# Nanobody design against a winged helix-turn-helix transcriptional regulator from Eubacteriales

Target sequence: MTQKNDFYDENAELLKALSNPTRLKIICLLSENKCNVVSIETSLGIKQSNISRQLFVLKSAGIVKGEREGNEIFYEIINEKVIRLVNCLEN

Starting nanobody, numbered sequentially rather than by an antibody scheme: QVQLQESGGGLVQAGGSLRLSCAASGNSISNFLVGWYRQAPGKEREFVAGIGPTIIEYADSVKGRFTISRDNAKNTVYLQMNSLKPEDTAVYYCAADDQEIGYFYWGQGTQVTVSS

Modelled complex:
């Protein structure tokens, strides 16, 4: 049985990480395909330094991870609850 | 409110070391996500390193050479820069993200110049 305080604290932190329009846009984009920073910049029209800052927030919350593929780092959602939340928000 | 002040920049020869400090006042940043960014002339500001309560991240270009750390008692975040290269020449900025209220803060920057 999970501790109820841990459940609320963990999910509150998750929701805080999502409570930003730019981070939501990034998450929606990543919910479709893993992306590198350049493709996120191209898709959203947001400078790479801002995207990197937002990705650091999302990584800190355990929502995304980056993996090196060749000379680039690709990001993907690793939190299954976030995938379900995005599907809920889109429908 | 939080104010951030960077210090520790300067001129150093290639291969040398510098330690940058980002001192915060006004409120504790112990639970903030704090990052170092740098901007060389004519280039976009880029991420260098970040530290949060449970995570540390580095840009690939600085991994193994730079170390980020924090001292919560001093309300300060550090960037230890070793094996410096001329390519590391830039103004270094500290940024702190308060995830509780959705605000972030920039410092004024400190110049790092690495001569060959």

Every structure and binding effect described here is a computer prediction, not a measurement.

## Q99V

Q: In the binder's CDR3, Q99 hydrogen-bonds to target R23 and rests against V57. What happens with valine in its place?

A: Computed binding goes up, and this design becomes the baseline. V99 gives up the hydrogen bond but keeps target V57, and both it and binder E100 now lie against K16. A small nonpolar group probably suits the hydrocarbon stem of that lysine.

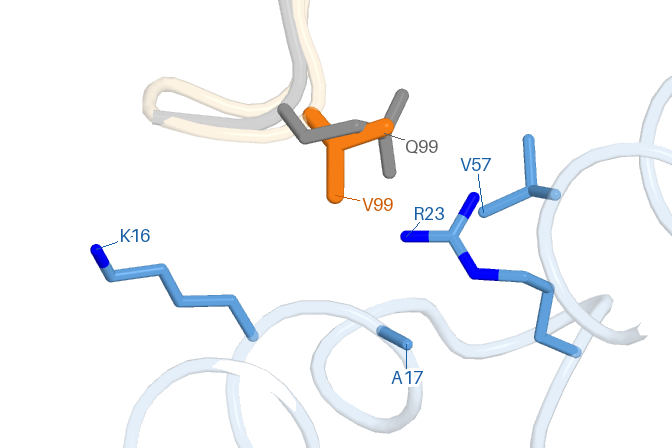
Q99V with target K16, A17, R23 and V57, showing the old side chain in gray, the new one in orange and target residues in blue. The close-ups each come from a single predicted structure, whose polar contacts are dashed; the text goes by what most predictions agree on, which may be fewer bonds.

## F104E

Q: The ring of F104, in CDR3, lies against target R53. Would glutamate be a better partner for arginine?

A: Predicted affinity decreases, and the baseline stands. E104 forms a salt bridge with R53 but no longer packs against it. An exposed ion pair, competing with water, may not repay the lost contact.

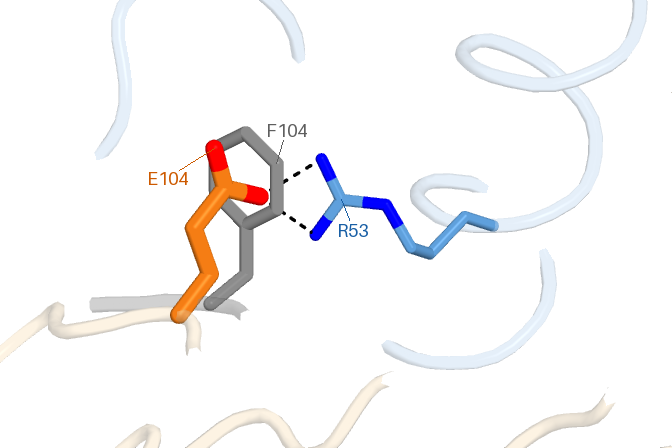
F104E beside target R53.

## P53S, E57D and F104E

Q: In CDR2, binder P53 has no lasting target contact, while E57 touches target F56 and forms a salt bridge with K59. What if both change along with F104, which lies on target R53?

A: The design is a poorer predicted binder. S53 makes no steady contact, D57 keeps both of its partners, and E104 again swaps packing for a salt bridge. That swap could explain the decline, though the other changes may contribute.

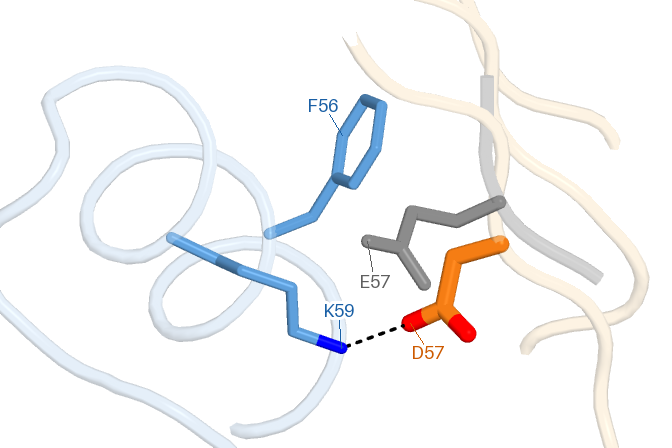
E57D with target F56 and K59.

## V34F, E57D and F104E

Q: V34, in CDR1, only grazes target F56. How does enlarging it combine with changing E57, which meets target F56 and K59, and F104, which meets R53?

A: Computed binding is about the same, so the baseline stays. F34 remains peripheral and D57 keeps its contacts. E104 now both packs and pairs with target R53, which also gains contacts with binder W106 and the A96 backbone. This fuller enclosure may offset losing the ring.

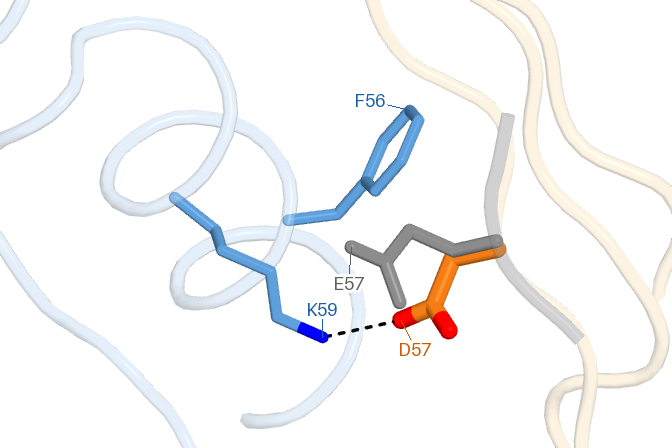
E57D next to target F56 and K59.

## L33Y, G50F and I55Y

Q: L33 in CDR1 covers target F56, V57 and S60. In CDR2, G50 skims target F56, and I55 meets F56, K59 and S60. What do three aromatic replacements do?

A: Computed binding goes down sharply. No reliable bound arrangement emerges. The rings may overcrowd the target helix, but none can be blamed individually.

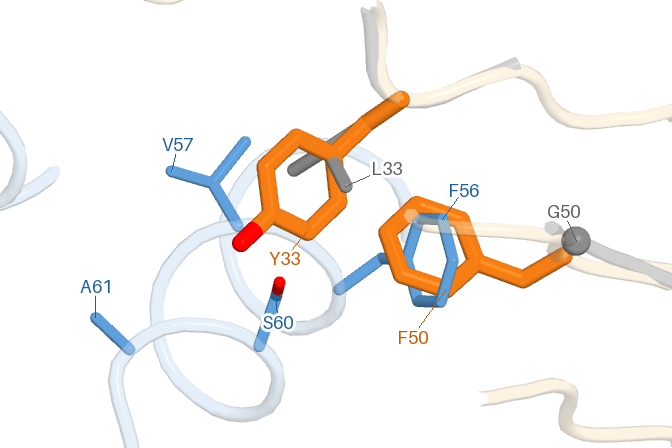
L33Y and G50F, laid onto the baseline's pose, with target F56, V57, S60 and A61.

## L33Q

Q: Binder L33 touches a polar residue, target S60, as well as nonpolar F56 and V57. How does glutamine fare here?

A: The change is computed to be unfavorable. Q33 keeps target F56 and V57 and hydrogen-bonds to S60. Stripping water from an amide on this largely oily patch probably costs more than the bond returns.

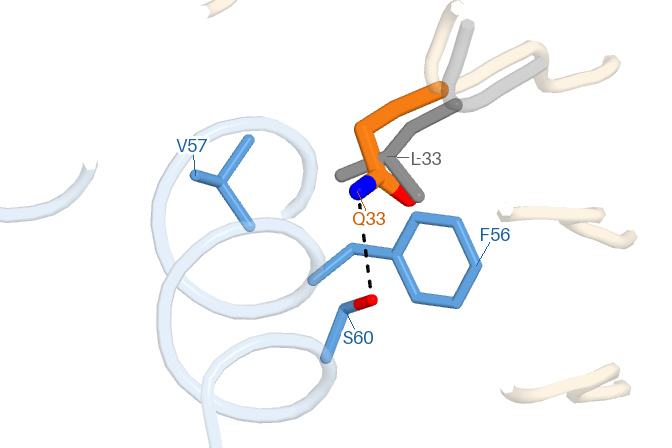
L33Q with target F56, V57 and S60.

## F104K

Q: What if binder F104, lying against target R53, becomes lysine?

A: Predicted affinity decreases steeply. The model cannot place the binder with confidence. Lysine removes the ring and brings a positive charge toward arginine, so repulsion is a likely cause.

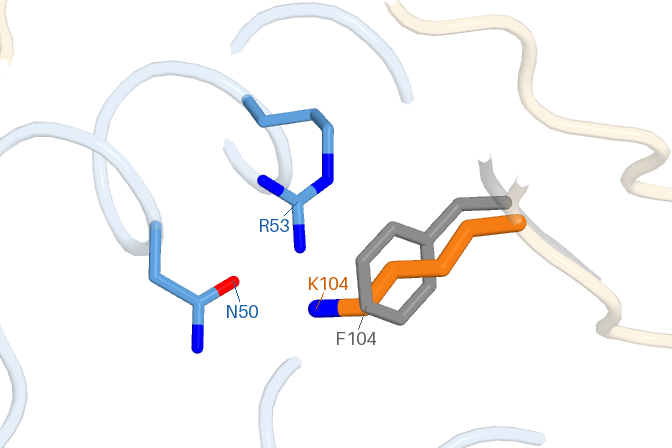
F104K with target N50 and R53.

## P53S, I56T and F104E

Q: Binder P53 and I56, both in CDR2, have no steady hold on the target, whereas F104 lies on target R53. What follows when all three become polar?

A: The combination is predicted to be very harmful. No dependable pose is found. F104E alone costs less, so the CDR2 changes may add damage by disturbing the loop, though the contacts do not show this.

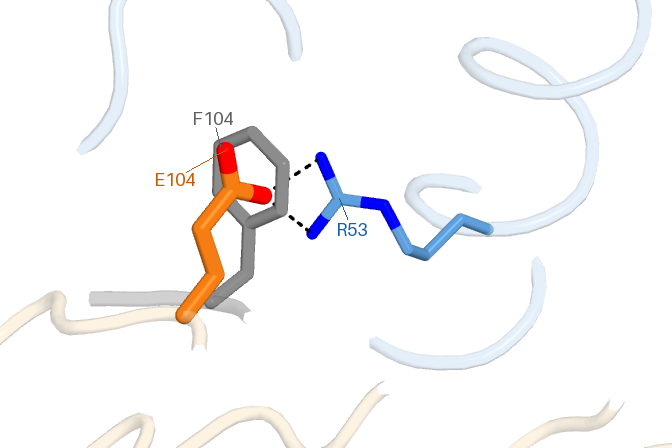
F104E alongside target R53.

## E57D, Y103A and F104E

Q: Y103, in CDR3, makes no stable target contact. What if it shrinks to alanine while E57, on target F56 and K59, and F104, on R53, also change?

A: This is a better predicted binder, and all three changes enter the baseline. D57 keeps its contacts and A103 has no steady ones. E104 packs on target R53 without a salt bridge, while the backbones of binder A96 and Y105 hydrogen-bond to that arginine. Removing the tyrosine may let CDR3 settle around R53, but Y103A is not tested alone.

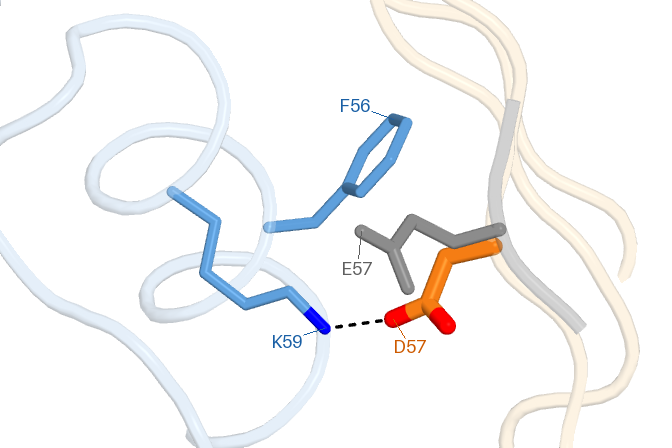
E57D beside target F56 and K59.

## V34F

Q: Binder V34 still only brushes target F56. What does phenylalanine do as a single change in this baseline?

A: Predicted affinity increases, and F34 is carried forward. The ring itself hardly reaches the target, but binder Y37 gains contact with target S49, and E104 hydrogen-bonds to Q54. The effect seems indirect, perhaps through packing within the nanobody.

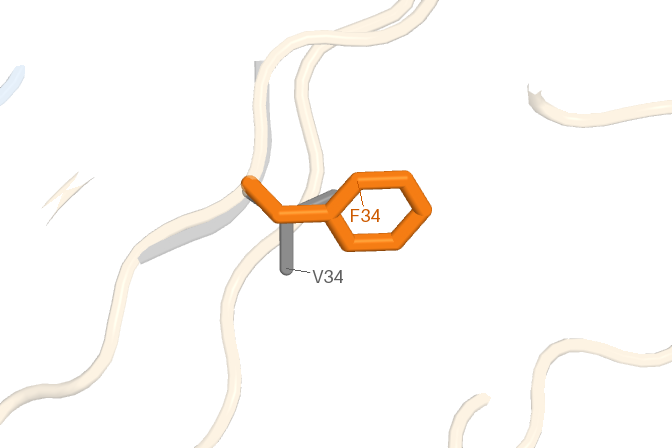
V34F, with no target residue close enough to be drawn.

## D57N

Q: Binder D57 leans on target F56 and pairs with K59. How does asparagine, similar in shape but neutral, compare?

A: Computed binding goes down a long way. The complex has no trustworthy pose. Both glutamate and aspartate make the salt bridge to K59, so negative charge appears to be what this position needs.

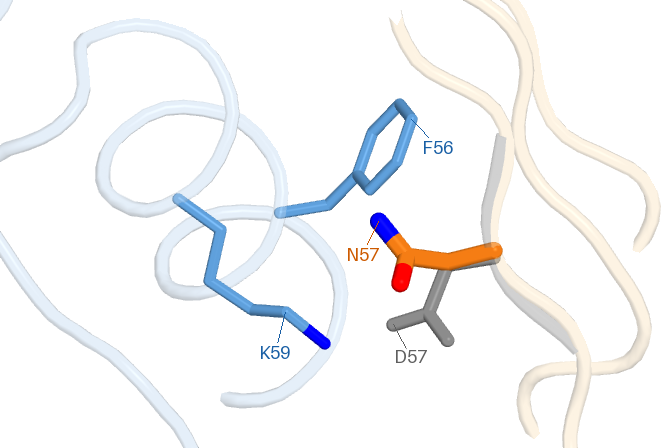
D57N, laid onto the baseline's pose, with target F56 and K59.

## T54K

Q: T54, in CDR2, makes only glancing contact with target S60. What does a long, positive side chain do here?

A: The change is predicted to be harmless but brings no clear gain, so it is not kept. K54 finds no steady partner on the target and probably points into water.

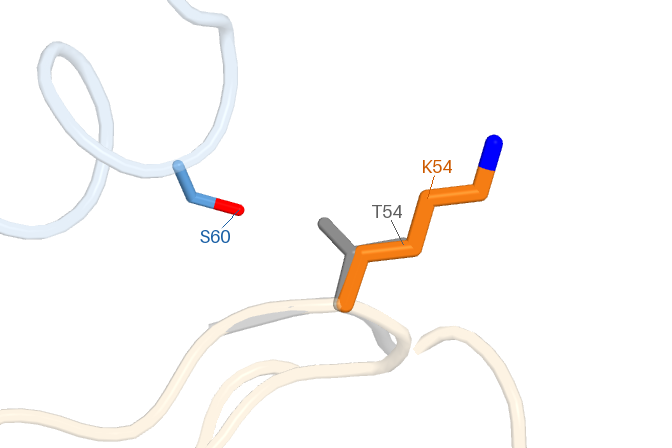
T54K near target S60.

## G52I, D57Y and E104F

Q: G52 in CDR2 grazes target F56, D57 meets target F56 and K59, and E104 meets R53 and Q54. What if all three become large and hydrophobic?

A: The result is a far poorer predicted binder. Its placement on the target is uncertain. Losing the charge at binder position 57 could be enough, as D57N suggests, and isoleucine may also crowd the space glycine leaves.

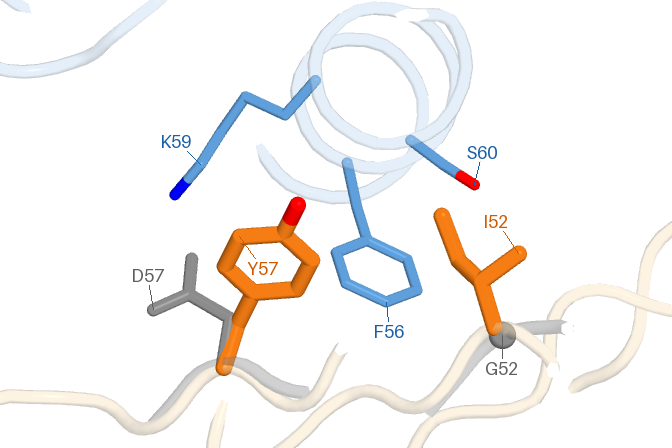
D57Y and G52I, laid onto the baseline's pose, with target F56, K59 and S60.

## F34L

Q: Binder F34 scarcely touches target F56. Does it matter if leucine replaces the ring?

A: Predicted affinity is essentially unchanged, and the baseline keeps F34. L34 is just as peripheral. Since leucine matches phenylalanine and valine falls short, hydrophobic size probably matters more than aromaticity.

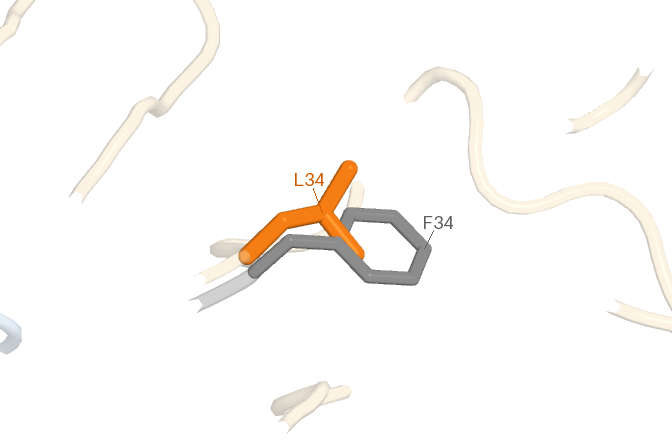
F34L, with no target residue near enough to show.

## G50A, D97Y and Y105F

Q: Binder G50 skims target F56. In CDR3, D97 packs and forms a salt bridge with target R53, and the Y105 backbone hydrogen-bonds to it. How do changes at all three play out?

A: Together they are computed to be strongly unfavorable. A50 gains target F56 and Y97 turns to R23 and V57, but position 97, the backbones at 96 and 105, and the packing of E104 all lose their hold on R53. Binder V99 also leaves target K16. A new salt bridge from E104 to R53 apparently cannot replace that network.

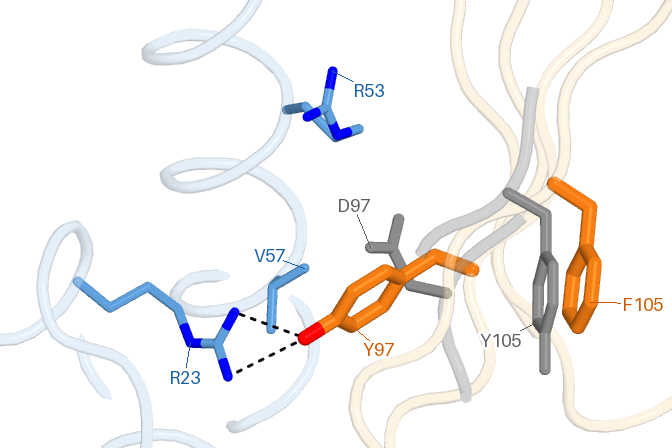
D97Y and Y105F with target R23, R53 and V57.

## L33G, I51R and V99I

Q: Binder L33 covers target F56, V57 and S60, I51 in CDR2 barely reaches F56, and V99 lies on K16. What comes of glycine, arginine and isoleucine at these positions?

A: Computed binding goes down greatly. No convincing complex forms in the model. Glycine removes a nonpolar contact, and arginine may disrupt the fold where isoleucine usually faces inward, but the separate effects are unknown.

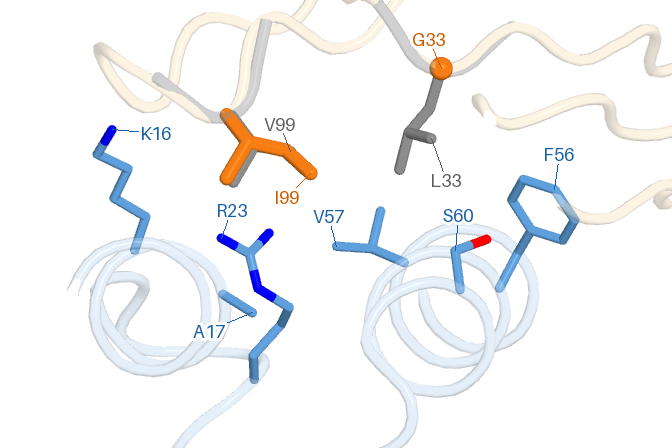
V99I and L33G with target K16, A17, R23, F56, V57 and S60.

## Y105H

Q: Binder Y105 hydrogen-bonds to target R53 through its backbone. What happens when only its side chain changes, to histidine?

A: Predicted affinity decreases substantially. H105, A96 and W106 all lose target R53, and E104 loses Q54 while gaining a salt bridge to R53. The tyrosine likely holds CDR3 in the shape that its backbone bonds require.

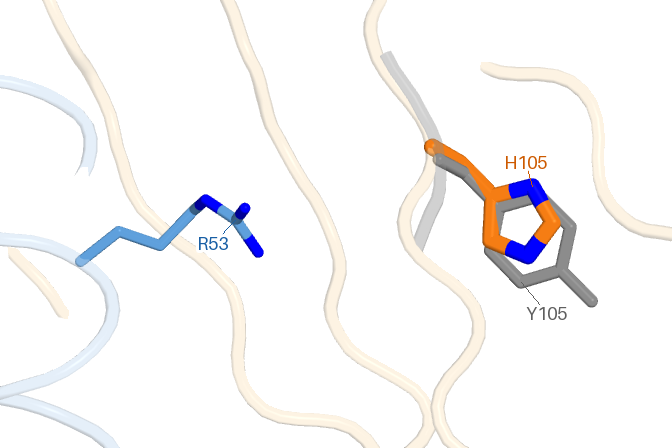
Y105H near target R53.

## V99Q

Q: Binder V99 rests on target K16. How does the original glutamine behave now that other positions have changed?

A: The reversal is predicted to be very harmful. Q99 touches target V57 without regaining its bond to R23, and neither it nor E100 packs on K16. This supports the idea that valine helps seat the loop against that lysine.

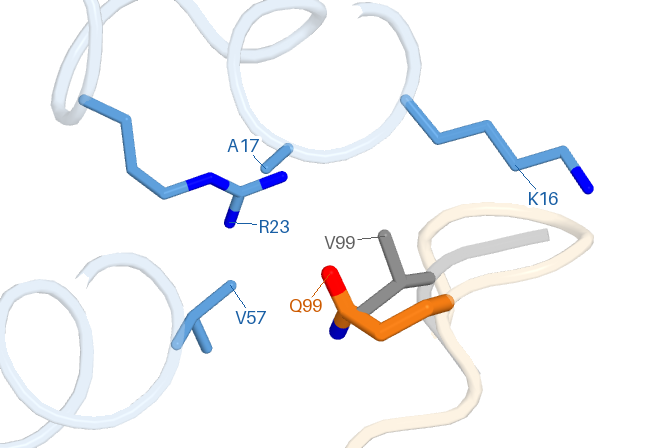
V99Q with target K16, A17, R23 and V57.

## A95R

Q: A95, at the base of CDR3, lightly touches target R53. What does arginine do in its place?

A: Computed binding goes down dramatically. The binder cannot be reliably positioned. A long, positive side chain probably crowds the loop and repels R53.

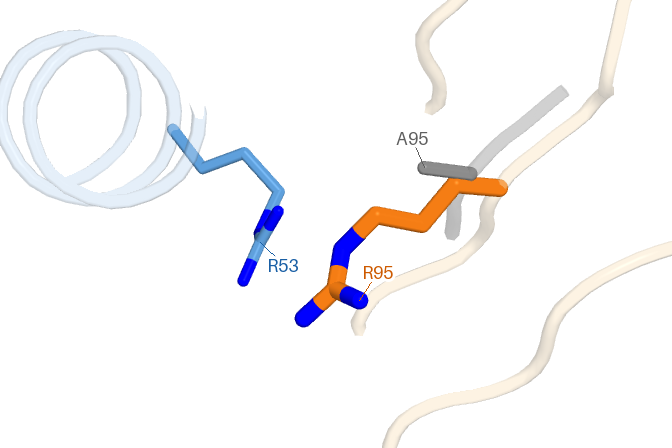
A95R beside target R53.

## What this target wants from a binder

The best design carries V34F, E57D, Q99V, Y103A and F104E. It is a far better predicted binder than the starting nanobody, with a confidently modelled interface.

Its sequence: QVQLQESGGGLVQAGGSLRLSCAASGNSISNFLFGWYRQAPGKEREFVAGIGPTIIDYADSVKGRFTISRDNAKNTVYLQMNSLKPEDTAVYYCAADDVEIGAEYWGQGTQVTVSS

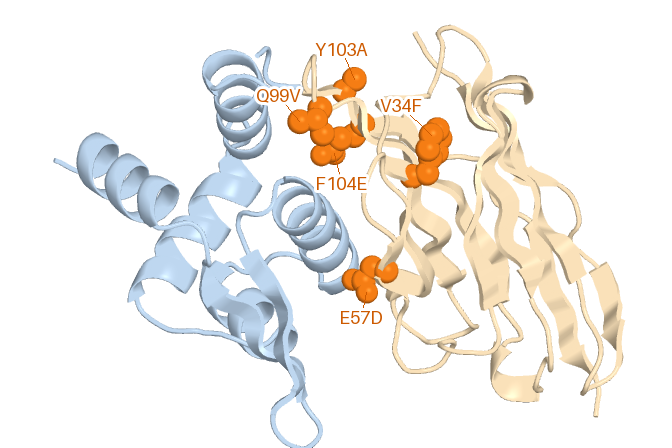
The whole final complex, with the target pale blue, the binder pale orange and side chains that differ from the start as orange spheres.

The predictions favor enclosing target R53. Binder D97 supplies the salt bridge, Y37, E104 and W106 pack around it, and the A96 and Y105 backbones add hydrogen bonds. Tyrosine at 105 and small alanine at 95 appear to support this arrangement. Glutamate at 104 is favored only in combination with other changes.

On the target patch around F56, V57 and S60, the models favor leucine at binder position 33, accompanied by I55, with an acid at 57 to meet target K59. Valine at 99 and E100 engage target K16. Framework R45, F47 and D60 contact target S49, S52 and R68 respectively, though they are never varied. Behind the interface, binder position 34 prefers phenylalanine or leucine to valine.

The predictions argue against positive charge near target R53, neutralizing binder position 57, glutamine at 33 or 99, and adding several bulky groups around target F56. An extra hydrogen bond or salt bridge is not expected to help when it costs good packing or loop shape.